# Mutating a minibinder against an Actinomycetes nucleotidyltransferase

The target is a nucleotidyltransferase from Actinomycetes, possibly one domain of it.

Target sequence: RAGLWALPLAAVLHCTYLTPATAADPARRHPTWAHQQLFRRPVTPVTRRELHAFGRVLHGRAPARLLPPVTDRELGDFVVRDQREYWRPAVDKAALWTRDVWVDLGLITFARATVTARAGRLISKREALDLLPGLGAPAEVVDDVRSRRYDPHPAPPTEEWTARRARLTRDYLGPAIDALTASYD

Starting binder, the initial template: MKDSGIIIFLTSEDDELDEGEWVPIFYMDNGDELLKSIKISNPNDEEFIKEIAKEVAKKFPNADIILVHS

Here is the predicted structure of the unmutated complex.
């Protein structure tokens, strides 16, 4: 495992390797390199939309020739299902939320899923943080996440803040995810 | 050579320019994956990613190589 250097590699560079014979199968798992690990995962509707909307061809054919398009409905279905099936149960596992990465990704992914479900649009992690207060997220938690991601030399958290942040985040996300999934249909 | 696709994802993390991340270069030999890696000095450096793509394209001229910044 790559635990010797506890690097915050936060998905800076991923490589997924497809073949034309398998690229169109949404259930097929493909070799993927991320976080200095090799594993297999499907190409999700989010990834297909990213390729179609933002893909730059460095060699060969364009994404439209290689991967099926994704509709706003398919995209919304995917991100809402991810909220319902992965993130909502995760809210119930209190210990996870004492970890920075769970607070950060939980809030950011929720904001991204909300925009995608409502408007069919993908947004950046920074834009997600800017939207979270307007979505009802506790401002002091959002400010904490923003500071730790973008400010130089962030102060280490106290145990008291870590526990309070976990409670505030979970208390927000549970009902927020329930409302998103209930309204989507 | 078989057609293949190599997709390089770059997420916009604004905050992380980690040196030393290794990116594998796949070689599809008899349908098996063959892993090779090179050291990346700057994963957000688009010109460096383009150089990797050129090296892959030399070995796999029928490959499709796509870069995503999001």
């Amino acid at each position: 495992r790559a635990g010797l250097w506890a690097l915050p590699l936060a998905a800076v560079l991923h490589c997924t390797y497809l073949t034309p014979a398998t690229a169109a199968d949404p259930a097929r798992r493909h070799p993927t390199w991320a976080h200095q690990q090799l594993f297999r995962r499907p190409v999700t509707p989010v990834t297909r939309r990213e390729l179609h909307a933002f893909g730059r061809v460095l060699h060969g054919r364009a994404p439209a020739r290689l991967l099926p398009p994704v509709t706003d409905r398919e995209l919304g279905d995917f991100v809402v299902r991810d909220q319902r099936e992965y993130w909502r149960p995760a809210v119930d596992k209190a210990a996870l939320w004492t970890r920075d990465v769970w607070v950060d990704l939980g809030l950011i992914t929720f904001a991204r899923a909300t925009v995608t479900a409502r408007a069919g649009r993908l947004i950046s992690k920074r834009e997600a943080l800017d939207l979270l207060p307007g979505l009802g997220a506790p401002a002091e938690v959002v400010d904490d996440v923003r500071s730790r991601r973008y400010d130089p030399h962030p102060a280490p958290p106290t145990e008291e803040w870590t526990a309070r942040r976990a409670r505030l985040t979970r208390d927000y996300l549970g009902p927020a995810i329930d409302a998103l999934t209930a309204s989507y249909d | 050579m078989k057609d293949s696709g190599i997709i390089i994802f770059l997420t916009s993390e604004d905050d992380e320019l980690d040196e030393g991340e290794w990116v594998p270069i796949f070689y599809m030999d008899n349908g098996d994956e063959l892993l090779k890696s090179i050291k990346i000095s700057n994963p957000n450096d688009e010109e460096f990613i383009k150089e990797i793509a050129k090296e892959v394209a030399k070995k796999f001229p029928n490959a499709d190589i796509i870069l995503v910044h999001s």

All structures and binding outcomes here are predictions, with no affinity measurements behind them.

## The binder's strands and flanking loops

Trial 1 introduces I6E+E13R+I65K, and the modelled interface deteriorates sharply, leaving no reliable pose. In the template, strand 1 residue I6 grazes target T16 and Y17, while loop residue E13 has no lasting contact. On strand 4, I65 pairs its backbone with target L58 and H59 and rests against both. Charging two hydrophobic strand positions is a plausible cause, though the mutations cannot be separated.

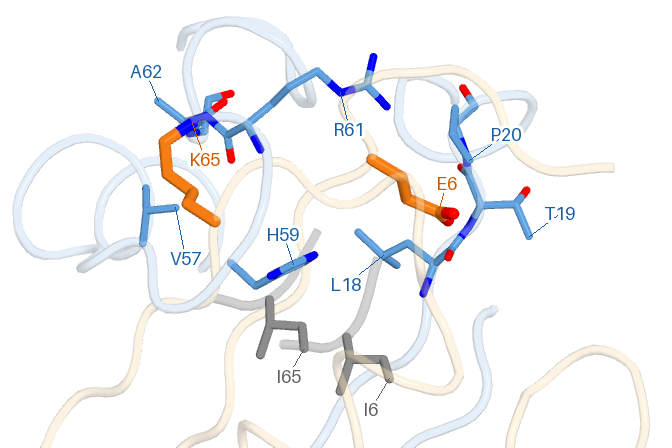
I6E and I65K laid onto the earlier pose near target L18, H59 and R61, with old side chains gray, new ones orange and target residues blue. Dashes in these pictures mark polar contacts in a single prediction; only those that persist from model to model count as bonds in the text.

In trial 2, E13F+F26H+I65T is strongly disfavored by the calculation, and again no dependable pose emerges. Binder F26, on strand 2, had leaned on target Y17. Histidine there and threonine at binder position 65 are both more polar than the residues they replace, which may weaken two hydrophobic contacts at once.

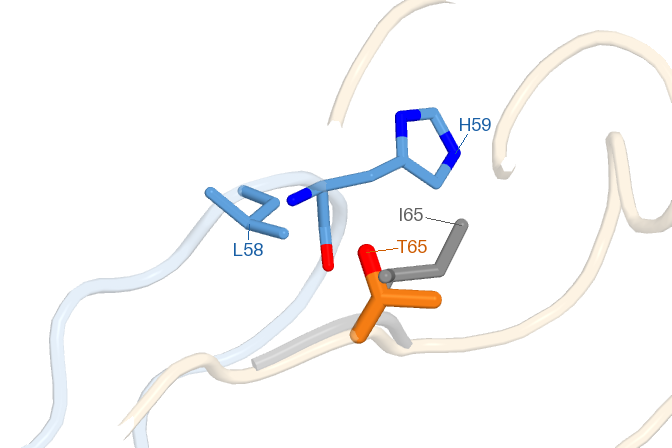
I65T beside target L58 and H59.

For trial 3, P24F+P61S, the predicted effect is strongly negative, with the binder's placement uncertain. Its P24, on strand 2, had touched target W33, and its loop residue P61 had made a backbone hydrogen bond to target H59. Proline restricts the backbone, so losing two may loosen the shape that presents these contacts.

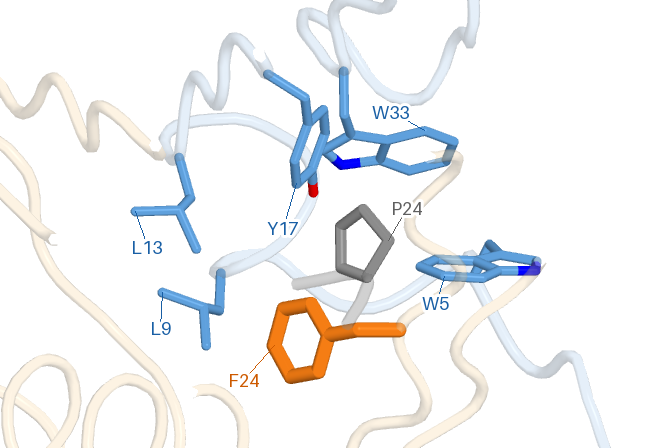
P24F among target W5, L9, L13, Y17 and W33.

## The binder's loops, strand 2 and helix

Trial 4, D3E+E13G, leaves predicted binding about the same. The pose shifts and binder I52 reaches target W5, but neither mutated loop position holds a consistent contact before or after, which may explain the indifference. The template is kept.

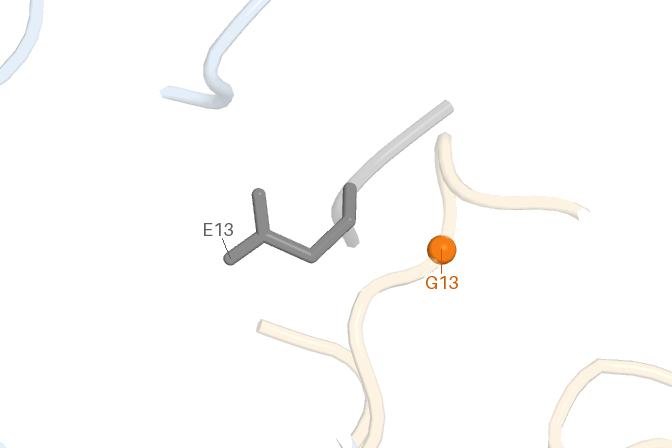
E13G, with the old binder laid onto the new pose and no target residue close enough to draw.

With E21L+P24Y in trial 5, the calculation shows no real preference, so the template stays. The pose shifts, and binder loop position 21, previously free, now brushes target V12. Binder Y24 gives up proline's contact with target W33 for a glancing one with target C15. An aromatic ring can therefore be accommodated here, so bulk alone is an unlikely explanation for trial 3.

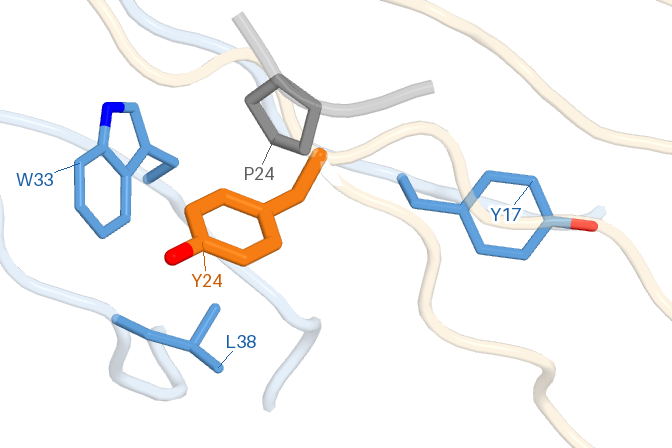
P24Y near target Y17, W33 and L38.

Trial 6 makes N44L+E46R, with an essentially neutral predicted effect and no change of template. Binder loop position 44 loses its faint touch on target V12. On the helix, E46 had formed a salt bridge with target R56, and arginine puts positive charge beside positive charge. The pose shifts and binder I7 meets target Y17, so either the bridge matters little or the adjustment compensates.

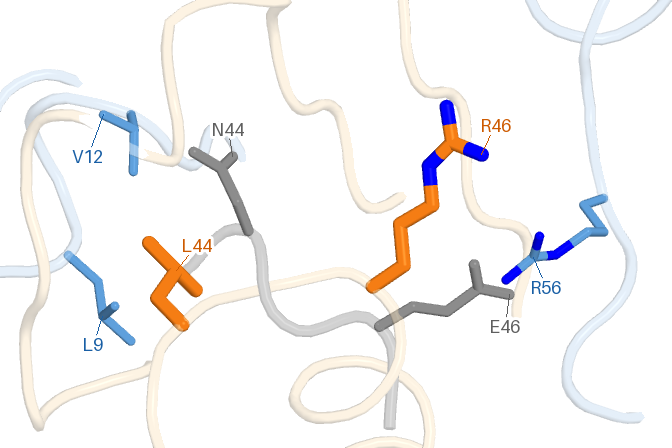
E46R and N44L with target L9, V12 and R56.

## Around target Y17 and W33

Trial 7 brings F26L+E33L, and the modelled interface improves. Where binder F26 touched only target Y17, leucine nestles among target C15, P31, T32, W33 and L38. On strand 3, binder position 33 goes from an unengaged glutamate to a leucine against target Y17 and P31.

The pose shifts, and strand 1 gains contacts: binder G5 hydrogen-bonds to target Y17, binder F9 meets target L13, and binder T11 hydrogen-bonds to the backbone of target V12. The leucines probably suit this largely nonpolar patch, although neither can be credited alone. This variant becomes the template.

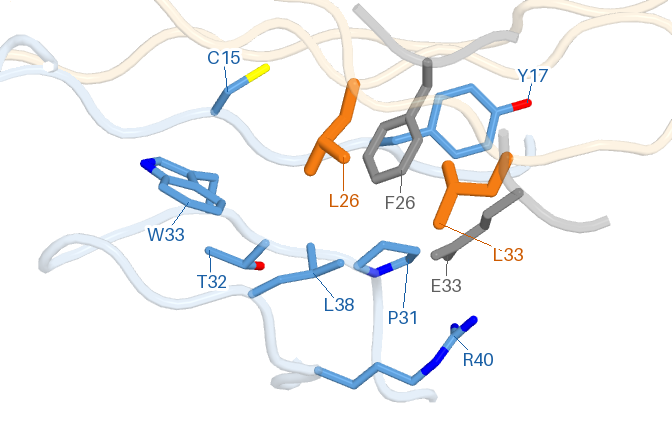
F26L and E33L among target C15, Y17, P31, T32, W33 and L38.

## Strand 1 and the region around target L58

In trial 8, L10E+I52L+H69F is predicted to bind more tightly, and all three mutations are carried forward. Binder position 10 keeps its backbone pairing with target H14, and its glutamate adds a salt bridge to target R41, despite the nearby negative charge of target E50. On the helix, binder L52 reaches target L58, which isoleucine did not. Binder F69, on strand 4, loses histidine's slight contacts with target F54 and R56.

Elsewhere, binder I7 gains target Y17 and binder F9 gains target L58, while the G5 hydrogen bond and binder E21's contacts with target P8 and L9 disappear. The salt bridge and fuller cover of target L58 plausibly outweigh these losses.

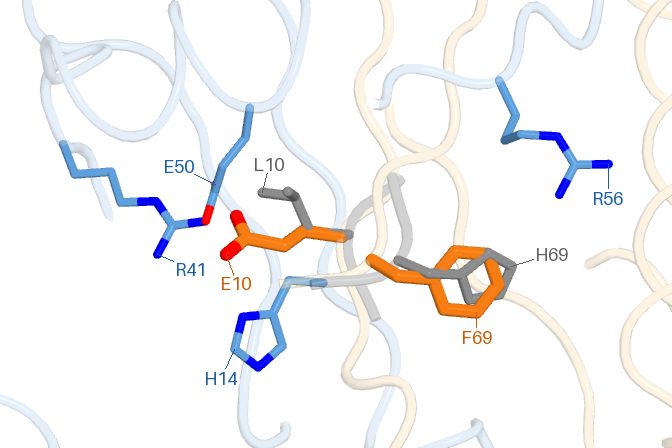
L10E and H69F with target H14, R41, E50 and R56.

The S4K+A57L variant of trial 9 is predicted to bind much more weakly. Binder loop residue S4 had skimmed target P20, whereas the lysine lies near the similarly charged target R61. Helix position 57 still touches target H59, but binder A63 replaces P61 as that histidine's hydrogen-bond partner. Binder F9 also loses target L58, and binder L33 loses target Y17. Charge repulsion or crowding by the larger leucine could be responsible.

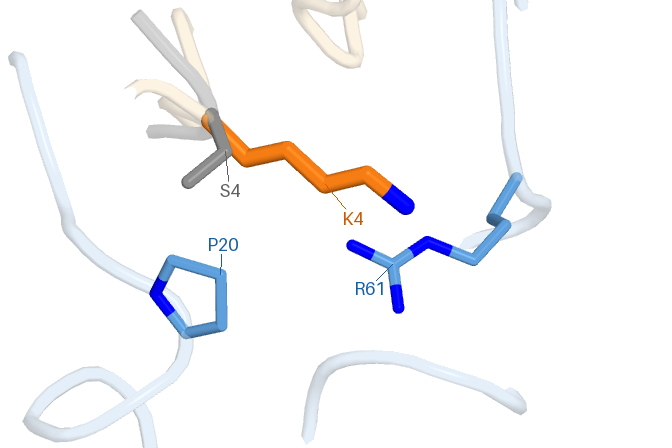
S4K near target P20 and R61.

Trial 10 combines S4K+T11I, and the predicted effect is positive. This time binder K4 only skims target P20, as serine did. On strand 1, isoleucine gives up threonine's hydrogen bond to the backbone of target V12 but lies against both V12 and L13, a good match for those greasy side chains. In the following loop, binder S12 and E13 gain hydrogen bonds to target K125, and binder L17 meets target A10.

Both mutations enter the template. Since S4K is tolerated here, A57L becomes the likelier culprit in trial 9.

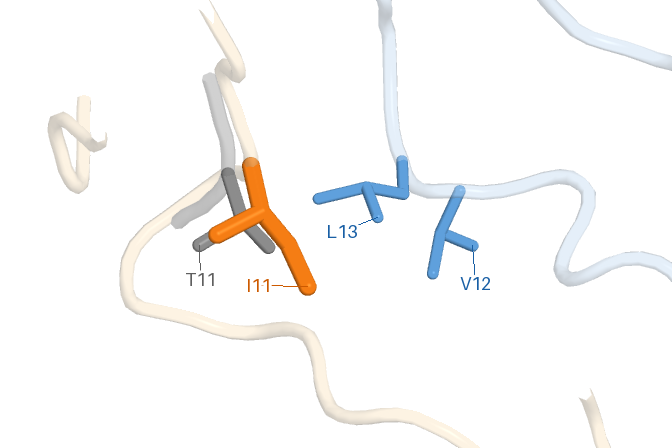
T11I beside target V12 and L13.

With F9L+L67V, trial 11 is disfavored by the calculation. Binder F9 had spanned target L13, C15 and L58, while leucine reaches only C15. On strand 4, binder V67 preserves the backbone pairing with target R56 and still touches target L58. Despite gains elsewhere, binder I11 loses target V12 and binder L26 loses target Y17. The contacts suggest that the ring at position 9 bridges a space leucine cannot fill.

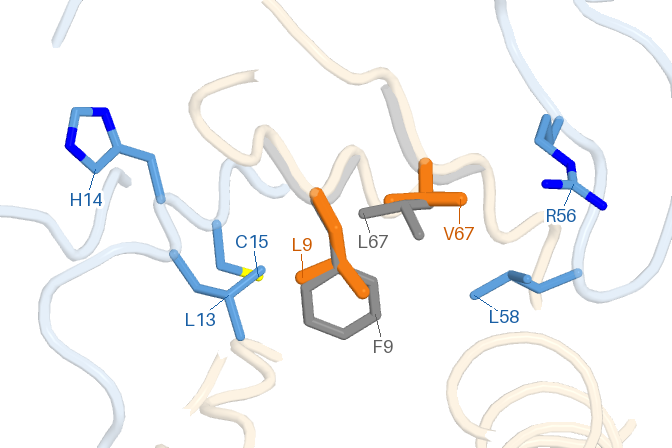
L67V and F9L with target L13, H14, C15, R56 and L58.

## The loop after strand 1 and the neighboring strands

Trial 12 applies S12D+L17K+P24S, and the modelled interface deteriorates. Binder D12 turns a hydrogen bond with target K125 into a salt bridge and pairs its backbone with target V12. However, binder position 17 moves from target A10 to L7, and serine at 24 keeps target W33 but loses target L9. Binder I11 and D15 both release target V12. Poorer nonpolar contact with this target loop may outweigh the added charge pairing.

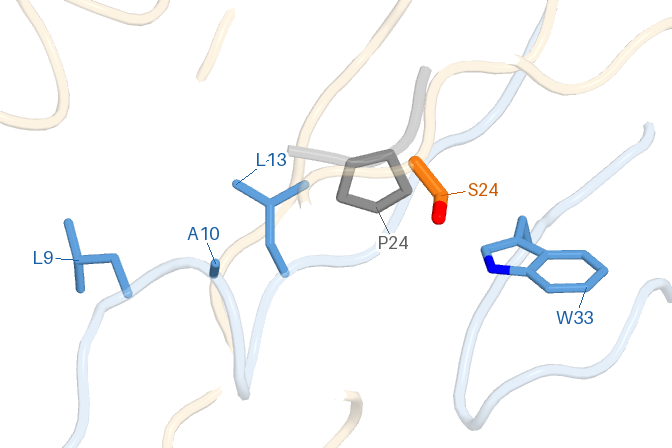
P24S near target L9, A10, L13 and W33.

In trial 13, E16M+I65R has a strongly negative predicted effect and yields no trustworthy pose. Binder loop residue E16 had only grazed target V12, whereas binder I65 paired with target L58 and H59 and covered L58. Lysine, threonine and arginine at position 65 have now each accompanied a lost pose. All could make the same backbone bonds, which points to a need for the hydrophobic side chain, although none was tested alone.

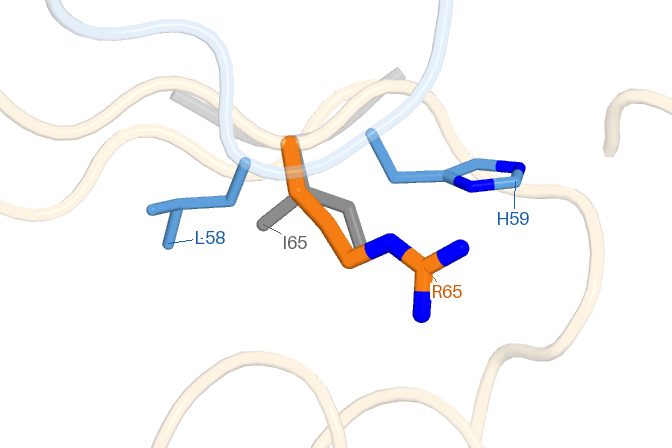
I65R beside target L58 and H59.

For trial 14, D3E+P24S+L67V, much weaker binding is predicted. Binder D3, uninvolved in trial 4, hydrogen-bonds to target Y17 in the current template, and the longer glutamate turns instead to target P20 and A21. Binder S24 trades proline's hold on target L9 and W33 for marginal contacts, while binder V67 retains its backbone pairing. Binder W22 also loses its backbone bond to target P8. P24S and L67V each recur in disfavored variants, but their shares remain unresolved.

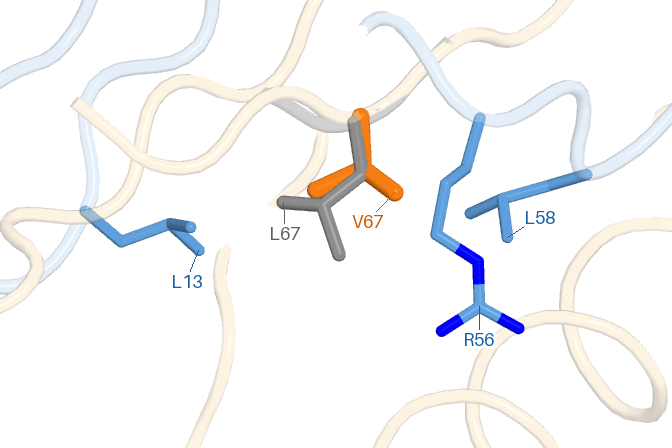
L67V with target L13, R56 and L58.

Trial 15 introduces D14N+I49K, and the modelled interface deteriorates markedly. Binder loop residue D14 had formed a salt bridge with target R149 and rested on target Y150. Neutral asparagine loses the bridge and hardly reaches the tyrosine. On the helix, binder K49 still touches target R56 but brings a positive charge to it. Both changes look electrostatically unfavorable, and binder L26 and L33 also lose target Y17.

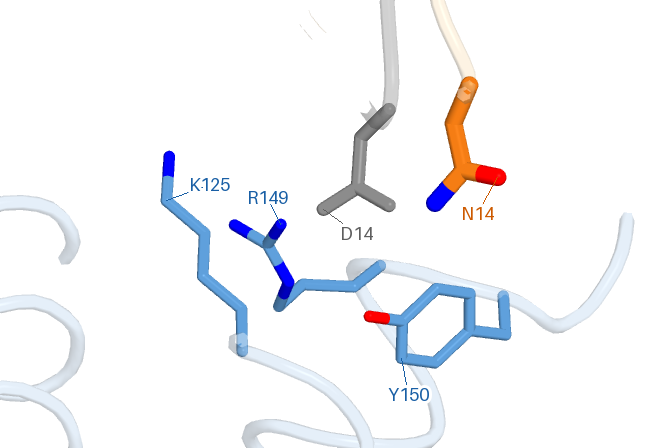
D14N near target K125, R149 and Y150.

The calculation strongly disfavors trial 16, I6Y+F9D+L52R, which adopts a different pose. Binder position 6 leaves its backbone pairing with target L18 and its contact with target L66 for target F39 and R41. Binder D9 retains none of phenylalanine's contacts, and binder position 52 leaves target L58 for L4, W5 and A6. Charging two residues that covered target L58 probably helps undo the original arrangement.

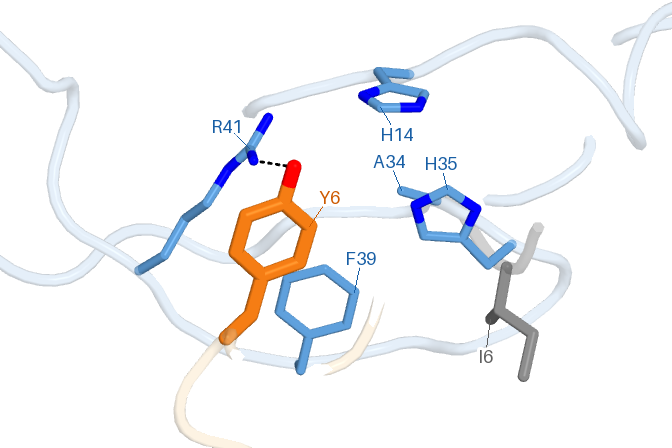
I6Y, with the old binder laid onto the new pose, near target H14, H35, F39 and R41.

Trial 17, S12D+G20E, leaves the modelled interface about as good as before, and the template is retained. Binder D12 again forms a salt bridge with target K125, while binder loop position 20 loses a slight touch on target P8. Gains elsewhere, such as binder F48 against target L13, appear to balance losses, such as binder F9 leaving that residue. This makes L17K or P24S the likelier problem in trial 12.

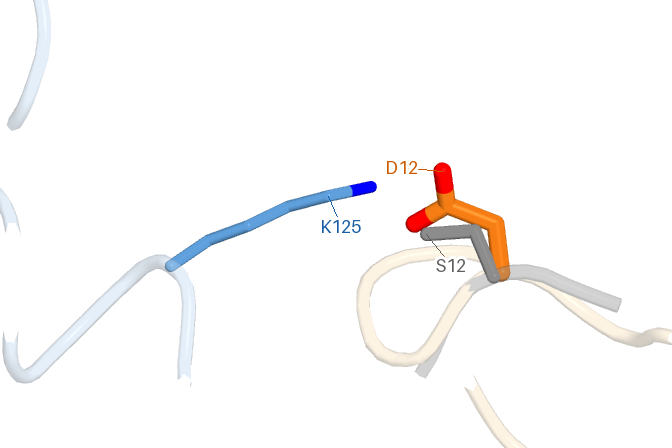
S12D beside target K125.

## What the predictions favor at this interface

The best design is the template from trial 10, carrying S4K+L10E+T11I+F26L+E33L+I52L+H69F. It is predicted to bind much more tightly than the starting binder, with a confidently modelled interface.

Final sequence: MKDKGIIIFEISEDDELDEGEWVPILYMDNGDLLLKSIKISNPNDEEFIKELAKEVAKKFPNADIILVFS

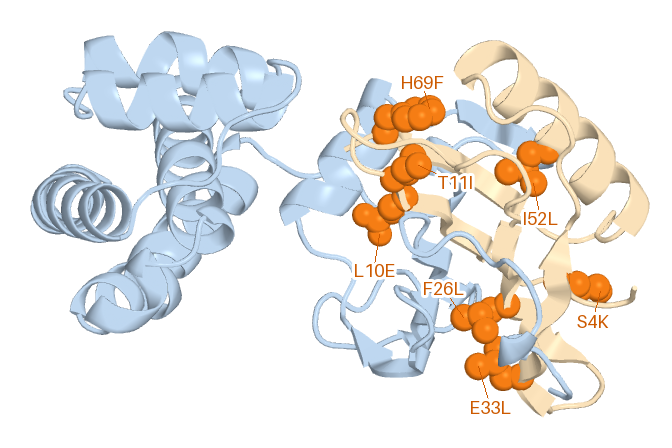
The final complex, with the target pale blue, the binder pale orange and side chains that differ from the start as orange spheres.

The predictions favor a binder anchored by two paired strands. Binder I6, I8 and E10 form backbone hydrogen bonds with target L18, T16 and H14, while binder I65 and L67 do so with target R56, L58 and H59.

Around these strands, hydrophobic side chains are preferred: leucines at binder positions 26 and 33 for the patch around target Y17, P31 and W33, isoleucine at 11 for target V12 and L13, and F9, L52 and I65 over target L58. Acidic binder residues suit the target's arginines, with E10 facing R41, D14 facing R149 and D64 facing R61. Extra salt bridges are not automatically favored, as binder D12 shows.

The calculations argue against charged or polar replacements at binder positions 9 and 65 and against shrinking F9. They also caution against serine at 24, more bulk at 57, and neutralizing D14 while placing lysine at 49. Because every trial combines mutations, these preferences for individual positions remain inferences.